# Side-chain changes in a minibinder against an AsnC-family regulator

Target, an AsnC-family transcriptional regulator from Thermoproteota: MVELDEIDILILRLVIHDCSLSVREISRLLQKSPTTIAKKIQRLRDSGVIERCEAILDYKKLGYNIMALILINVEGAHIEDVEKMLSSEPNVRAVYDITGEFDVAIIALFRDVDELDRFVKRLLKNPYVKRSVTNVIFKAVKDGVNIDVFG

Starting minibinder, 70 residues: EAYFRNRRDLRRFAYEVIYVLFEANGIRSRELIRRVEKEVLREVEKSDVSLSSREVIRIARKVFEALQNQ

This is the structural model for those sequences.
Amino acid sequence: MVELDEIDILILRLVIHDCSLSVREISRLLQKSPTTIAKKIQRLRDSGVIERCEAILDYKKLGYNIMALILINVEGAHIEDVEKMLSSEPNVRAVYDITGEFDVAIIALFRDVDELDRFVKRLLKNPYVKRSVTNVIFKAVKDGVNIDVFG
Amino acid sequence: EAYFRNRRDLRRFAYEVIYVLFEANGIRSRELIRRVEKEVLREVEKSDVSLSSREVIRIARKVFEALQNQ
């Protein structure tokens, strides 16, 4: 576990909401020198506490009208092989190695039902995929945000 | 600078900025915190246009400085 001081925590409380905040803006809020803030942010990045900064996109506005949760059973010796293949699929945004009845859960986005259908058929052609269950997601009520670590 | 998808996220950010301002200044007055919160949220919520993160910070800092100096 990475050890964080009070200033590190205040920096994180801001950047969890807006990772594009400048060193100068944070410096003014915290009343610390820009050099101090820059060094702390760099340490947070180097340690991996801040992994990356990404835009959150509205995929419906980009023509991706279907979001699906797909649950997959895989031949036990080949779970990592299937996970690797799924991780490289452009439509797949998340791949989870899970416990319970299924071995792998994925979240994927598709333009339409035909694209979803082709993906599922391609998935089932993999000899190590034993079965899949597709759950079309009607609404992403909360998605793509960090948990409220500090509140 | 970021723009927020909805007023809930905007309000959450405003609260966070206020928290950081009070922590950075070492001020523990619950009454002053409440006054700053009330005024900042009033300014933030009356806008017809989405506020950016920079604008929220500017509003919070101005309100904080004004009420602290009363």
């Amino acid at each position: 576990m990475v050890e964080l001081d009070e200033i590190d925590i205040l920096i994180l409380r801001l950047v969890i909401h807006d990772c594009s905040l400048s060193v100068r803006e944070i410096s003014r809020l915290l009343q610390k020198s820009p050099t101090t803030i820059a060094k702390k942010i760099q340490r947070l990045r180097d340690s991996g506490v801040i992994e990356r900064c990404e835009a959150i996109l509205d995929y419906k506005k980009l023509g991706y009208n279907i979001m699906a949760l797909i649950l997959i059973n895989v031949e036990g010796a080949h779970i990592e092989d299937v996970e690797k293949m799924l991780s490289s699929e452009p439509n797949v945004r998340a791949v989870y190695d899970i416990t319970g009845e299924f071995d792998v859960a994925i979240i994927a986005l598709f333009r339409d039902v035909d694209e979803l259908d082709r993906f599922v058929k391609r998935l089932l052609k993999n000899p190590y995929v034993k079965r899949s269950v597709t759950n079309v997601i009607f609404k992403a009520v909360k998605d793509g945000v960090n948990i409220d670590v500090f509140g | 600078e970021a723009y927020f998808r909805n007023r809930r996220d905007l309000r959450r950010f405003a609260y966070e900025v206020i928290y950081v301002l009070f922590e950075a200044n070492g001020i523990r007055s619950r009454e002053l915190i409440r006054r700053v919160e009330k005024e900042v949220l009033r300014e933030v919520e009356k806008s017809d246009v989405s506020l950016s993160s920079r604008e929220v910070i500017r509003i919070a800092r101005k309100v904080f400085e004004a009420l602290q100096n009363q």

The starting binder lays its first and third helices against a largely helical site. There the target presents a hydrophobic surface of Leu10, Leu14, Leu29 and Leu30, together with polar Arg13, His17, Asp18, Glu25 and Arg28.

All structures and outcomes here are computed, so the rankings reflect predicted interface quality rather than measured affinity. Each round changes the template, meaning the best design so far, and is compared with it.

## Round 1: serine in place of Glu1, lysine in place of Glu16

The variant scores far below the template and has no reliable predicted pose. In the template, binder Glu1 hydrogen-bonds through its backbone to target Ser20, and Glu16 forms a salt bridge with target Arg13. Lysine would probably repel that arginine, although neither change is tested alone.

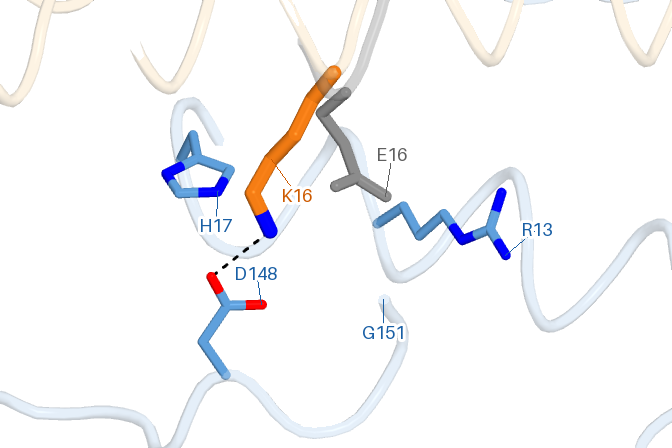
Lysine in place of Glu16 near target Arg13 and His17, with the old side chain gray, the new one orange and target residues blue. Each close-up shows one of several predicted models, with close polar atoms joined by dashes; the text follows the consensus of the predictions, so the two can differ.

## Round 2: phenylalanine in place of both Tyr19 and Leu21

This pair scores below the template. Without its hydroxyl, binder residue 19 still meets target Arg13 but leaves Leu10. Phe21 touches target Leu29 as the leucine does, while binder Val17 and Val20 replace Ile57 and Arg61 against that residue. The larger ring may disturb the seating of the third helix.

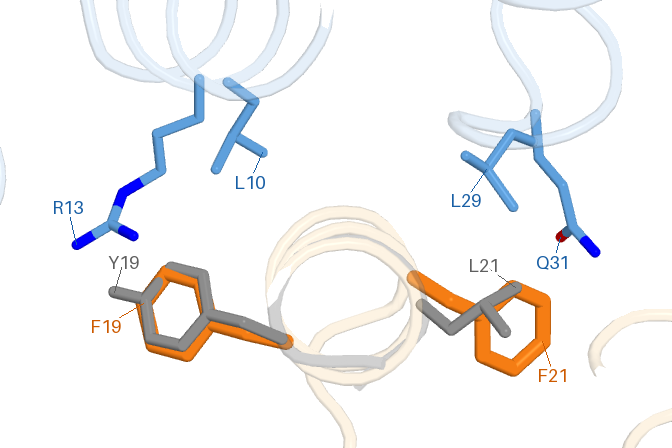
Phenylalanine in place of Tyr19 and Leu21, with target Leu10, Arg13 and Leu29.

## Round 3: glutamate in place of Phe4, alanine in place of Arg12

The design scores above the template, and both changes are kept. Binder Phe4 only grazes target His17, whereas Glu4, in a shifted pose, forms a salt bridge with target Lys139 and backbone hydrogen bonds with Phe138 and Ala140. The binder's N-terminal loop leaves target Asp18 and Ser20 for Lys60 and Asn65. Ala12 gives up most of the arginine's contact with target His17. Either change could promote the move.

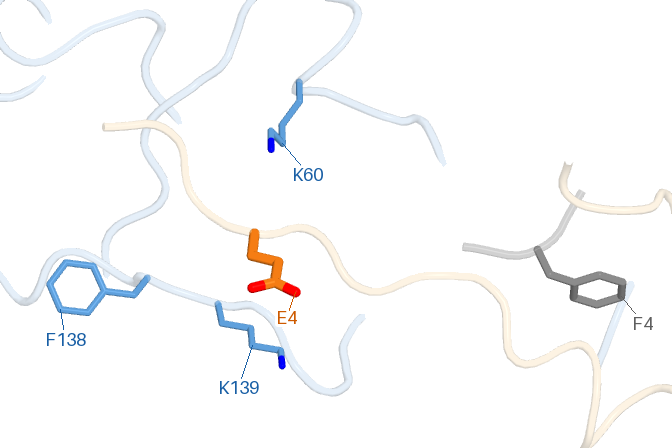
Glutamate in place of Phe4 near target Lys60, Phe138 and Lys139, with the old binder superposed on the new pose.

## Round 4: aspartate in place of Glu16

Aspartate scores above the template and is carried forward. Shorter by one methylene, it keeps the salt bridge to target Arg13, adds a hydrogen bond to His17 and no longer lies near the like charge of target Asp148. Better placement of the carboxylate is the likely benefit.

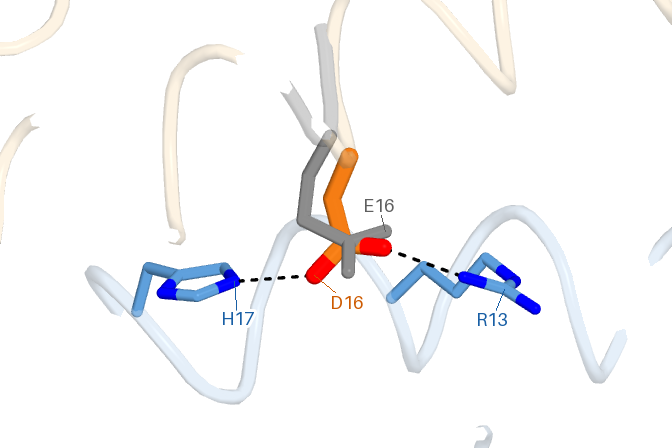
Aspartate in place of Glu16, beside target Arg13 and His17.

## Round 5: methionine in place of Phe13, tyrosine in place of Val17

Together these score below the template. Binder Met13 retains the contact with target His17 but loses Leu21. Tyr17 rests against target Leu14 and His17, where valine only brushes Leu14 and Leu29, and binder Val20 loses target Leu29. The loop's hydrogen bonds also rearrange, and the contacts single out no cause.

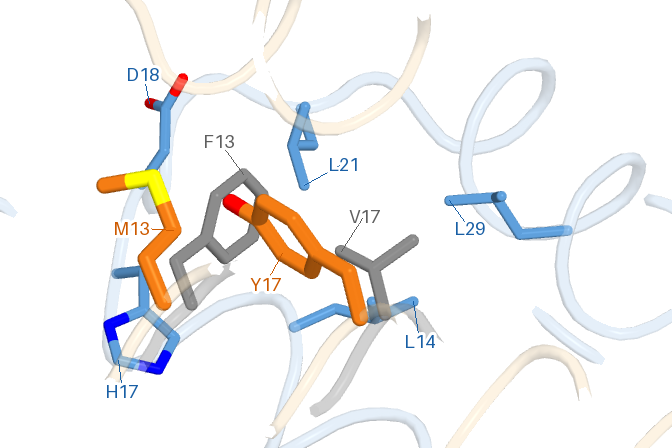
Methionine in place of Phe13 and tyrosine in place of Val17, with target Leu14, His17, Leu21 and Leu29.

## Round 6: methionine in place of Phe13, glutamate in place of Arg61

This combination scores above the template and replaces it. Binder Arg61 sits near the positive charge of target Arg28; Glu61 forms a salt bridge there and still touches Leu29. Met13 again keeps only target His17. In the loop, binder Asn6 trades hydrogen bonds to target Ala140 and Asp143 for Lys139 and Val141, and Glu4 loses its salt bridge. Since methionine also appears in round 5, the charge reversal seems the likelier source of the gain, but it is not isolated.

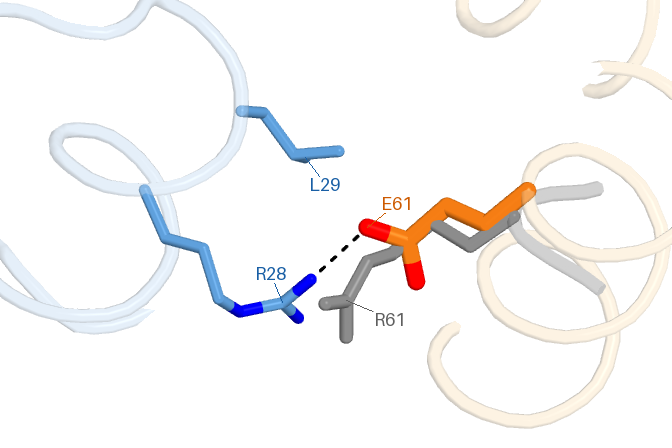
Glutamate in place of Arg61, beside target Arg28 and Leu29.

## Round 7: valine in place of Arg5

Valine scores below the template. Binder Arg5 forms a salt bridge with target Asp58, which the short, uncharged valine exchanges for a glancing contact with target Ala140. Binder Ala2 and Tyr3 also lose interactions with target Asn65, suggesting that the arginine helps hold the loop in position.

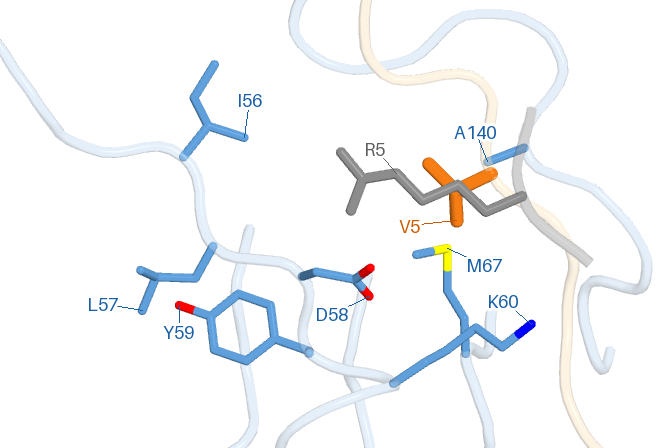
Valine in place of Arg5, with target Asp58, Tyr59, Lys60 and Ala140.

## Round 8: tryptophan in place of Arg5, asparagine in place of Glu61

The resulting design scores far below the template. Binder Trp5 lies against target Tyr59, Met67, Leu109 and Ala140 and hydrogen-bonds to Asp143, but the salt bridge to Asp58 is gone. Asn61 forfeits the bridge to target Arg28 and scarcely reaches Leu29. The added packing apparently cannot make up for the lost charge pairs.

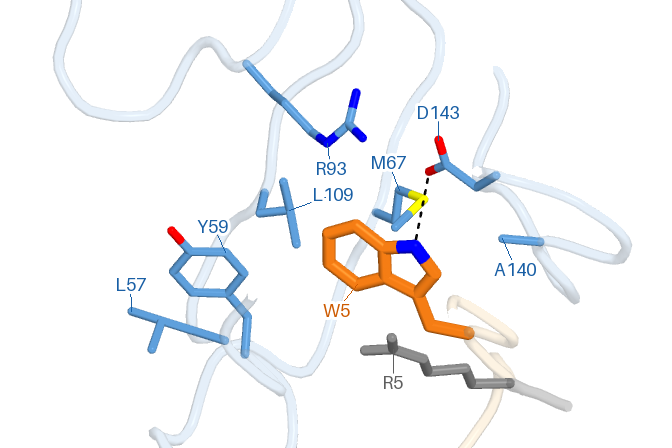
Tryptophan in place of Arg5, among target Tyr59, Met67, Leu109, Ala140 and Asp143.

## Round 9: arginine in place of Asn6, phenylalanine in place of Met13

These changes score below the template. Binder Phe13 recovers target Leu21, but Arg6 finds no lasting partner to replace asparagine's hydrogen bonds to target Lys139 and the Val141 backbone. The pose shifts and binder Tyr3 leaves target Lys60, so a loosened loop may outweigh the restored packing.

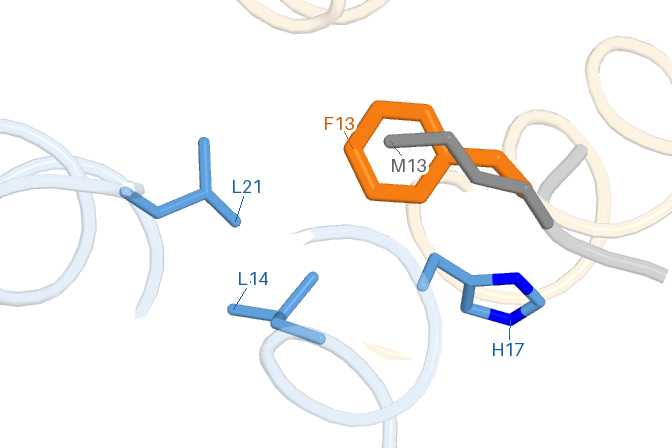
Phenylalanine in place of Met13, with target Leu14, His17 and Leu21.

## Round 10: glycine in place of Glu4, leucine in place of Arg54

The variant scores below the template. Binder Gly4 keeps the backbone bond to target Ala140 but loses Phe138 and Lys139, perhaps because glycine is flexible and has no side chain to pack. Leu54 still touches target Glu25, but cannot reproduce arginine's salt bridge to it or its hydrogen bond to the target Ser20 backbone.

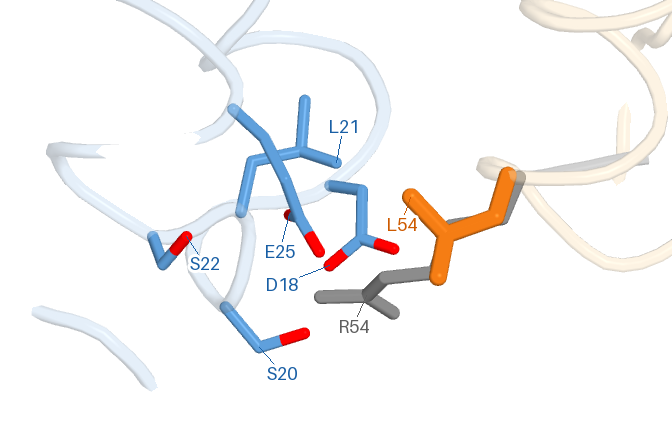
Leucine in place of Arg54, near target Ser20, Leu21 and Glu25.

## Round 11: arginine in place of Ser53, valine in place of Ile57

This design scores far below the template, and its placement on the target is uncertain. In the template, binder Ser53 hydrogen-bonds to target Asp18, and Ile57 covers target Leu21 and Leu29. Arginine may be too bulky despite its complementary charge, and valine may be too short for the leucines.

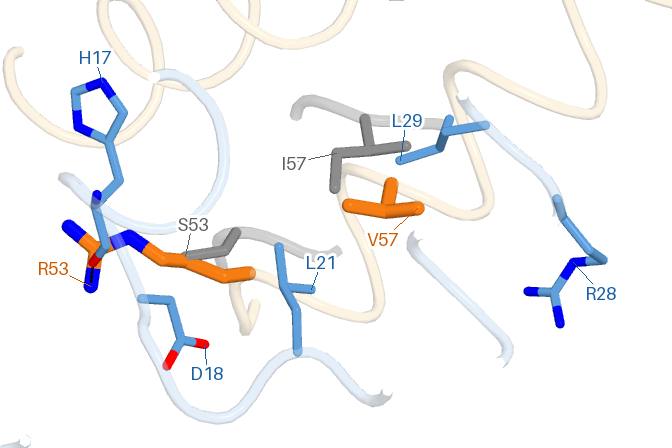
Arginine in place of Ser53 and valine in place of Ile57, with target Asp18, Leu21 and Leu29.

## Round 12: aspartate in place of Ala2, arginine in place of Asn6

The two changes score below the template. Binder Ala2 rests on target Asn65, whereas Asp2 brings a negative charge close to target Asp58. Arg6 again holds no stable contact, and binder Tyr3 loses its backbone bonds to target Lys60 and Asn65. Both repulsion and missing hydrogen bonds could contribute.

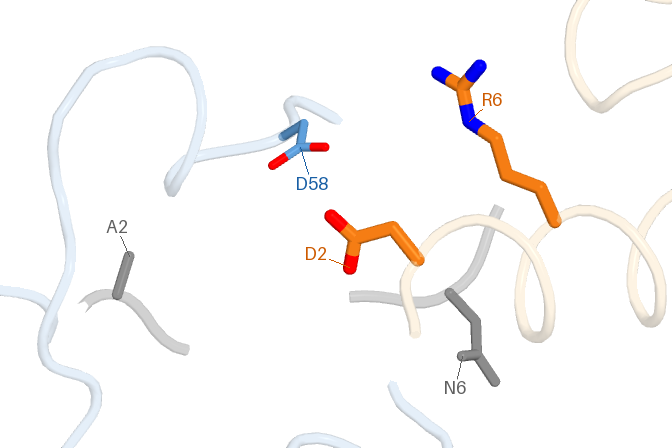
Aspartate in place of Ala2 and arginine in place of Asn6, with target Asp58 and the old binder superposed on the new pose.

## Round 13: arginine in place of Asp16

On its own, this change scores far below the template, leaving no dependable pose. Binder Asp16 pairs with target Arg13 and hydrogen-bonds to His17. A long, positive side chain probably turns that attraction into repulsion, consistent with the lysine in round 1.

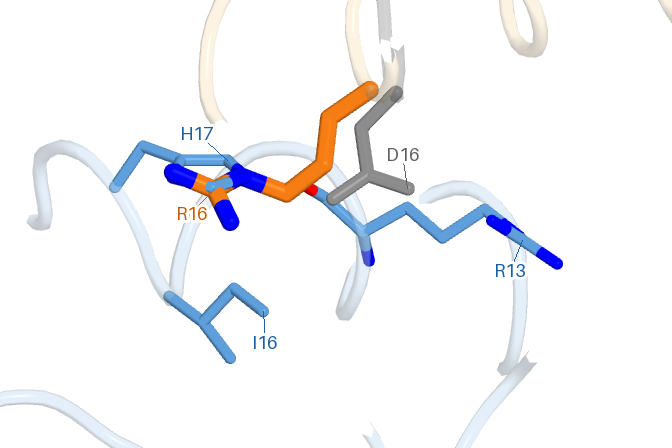
Arginine in place of Asp16 near target Arg13, Ile16 and His17, with the variant superposed on the template's pose.

## Round 14: phenylalanine in place of Glu4, arginine in place of Asn6

The pair scores below the template. Binder Glu4 and Asn6 grip the target stretch from Phe138 to Val141, while neither replacement settles against the target. Binder Ala2 also leaves target Asn65, and Tyr3 leaves target Lys60, which suggests that the loop's contacts depend on one another.

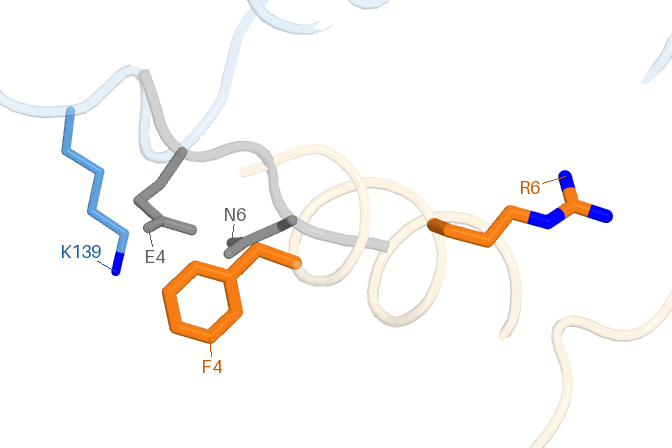
Phenylalanine in place of Glu4 and arginine in place of Asn6, with target Lys139 and the old binder superposed on the new pose.

## Round 15: aspartate in place of Tyr3, valine in place of Glu37

With both changes, the binder scores far below the template. Binder Tyr3 nestles among target Lys60, Asn65, Ile66, Met67, Leu109 and Ala140. Asp3 keeps none of these contacts, and the pose shifts. A small, charged residue probably suits this mostly nonpolar patch poorly. Binder residue 37 has no persistent target contact in either form, though an indirect effect remains possible.

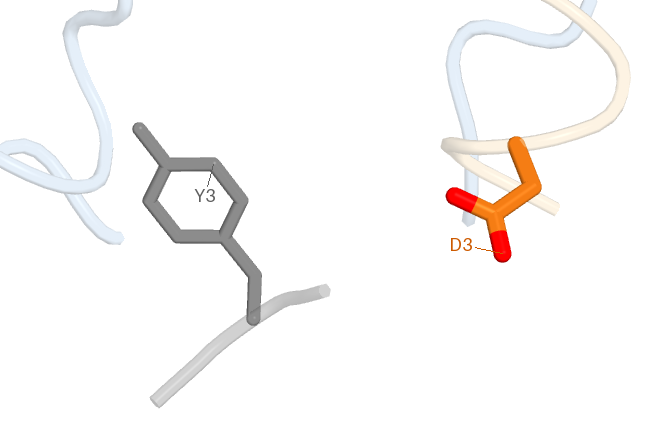
Aspartate in place of Tyr3, with the old binder superposed on the new pose and no target residue near enough to draw.

## Round 16: lysine in place of Ala12, proline in place of Val20

This variant scores far below the template and cannot be placed with confidence. Binder Val20 contacts target Leu10, Leu14, Leu29 and Leu30 from within the first helix, which proline, lacking a backbone hydrogen-bond donor, is likely to distort. Ala12 only skims target His17, and the lysine's contribution is unresolved.

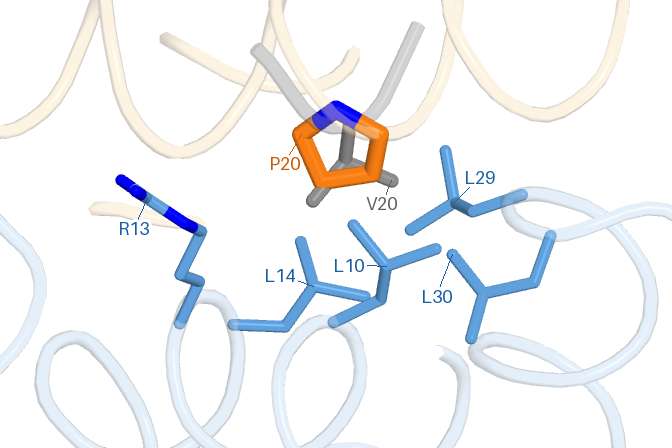
Proline in place of Val20, with target Leu10, Leu14, Leu29 and Leu30.

## The resulting design

The best design is that of round 6: EAYERNRRDLRAMAYDVIYVLFEANGIRSRELIRRVEKEVLREVEKSDVSLSSREVIRIAEKVFEALQNQ

It carries glutamate in place of Phe4, alanine in place of Arg12, methionine in place of Phe13, aspartate in place of Glu16 and glutamate in place of Arg61. It scores far above the starting binder, and its interface is predicted with confidence.

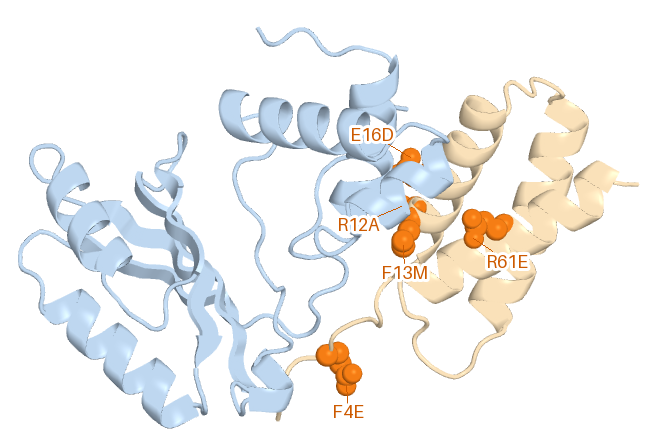
The whole final complex, with the target pale blue, the binder pale orange and side chains that differ from the start as orange spheres.

## What this target wants from a binder

The predictions favor hydrophobic packing accompanied by matched charges. Binder Val20 and Ile57 cover the target's leucines. Binder position 16 calls for an acid, preferably aspartate, facing target Arg13 and His17. With support only from paired changes, the predictions also favor binder Glu61 opposite target Arg28, Arg54 opposite target Glu25 and a small, polar Ser53 beside target Asp18.

The binder's N-terminal loop supplies a second modelled anchor. It does best with aromatic Tyr3 against target Met67 and Leu109, positive Arg5 at target Asp58, and Glu4 and Asn6 hydrogen-bonding along target Phe138 to Val141. Of these, only position 5 is tested alone.

The predictions disfavor a positive charge at binder position 16 and the loss of arginine at 5. Less directly, they argue against proline in the first helix, bulk at 53, acids at 2 or 3, arginine at 6, and giving up salt bridges for added hydrophobic contact.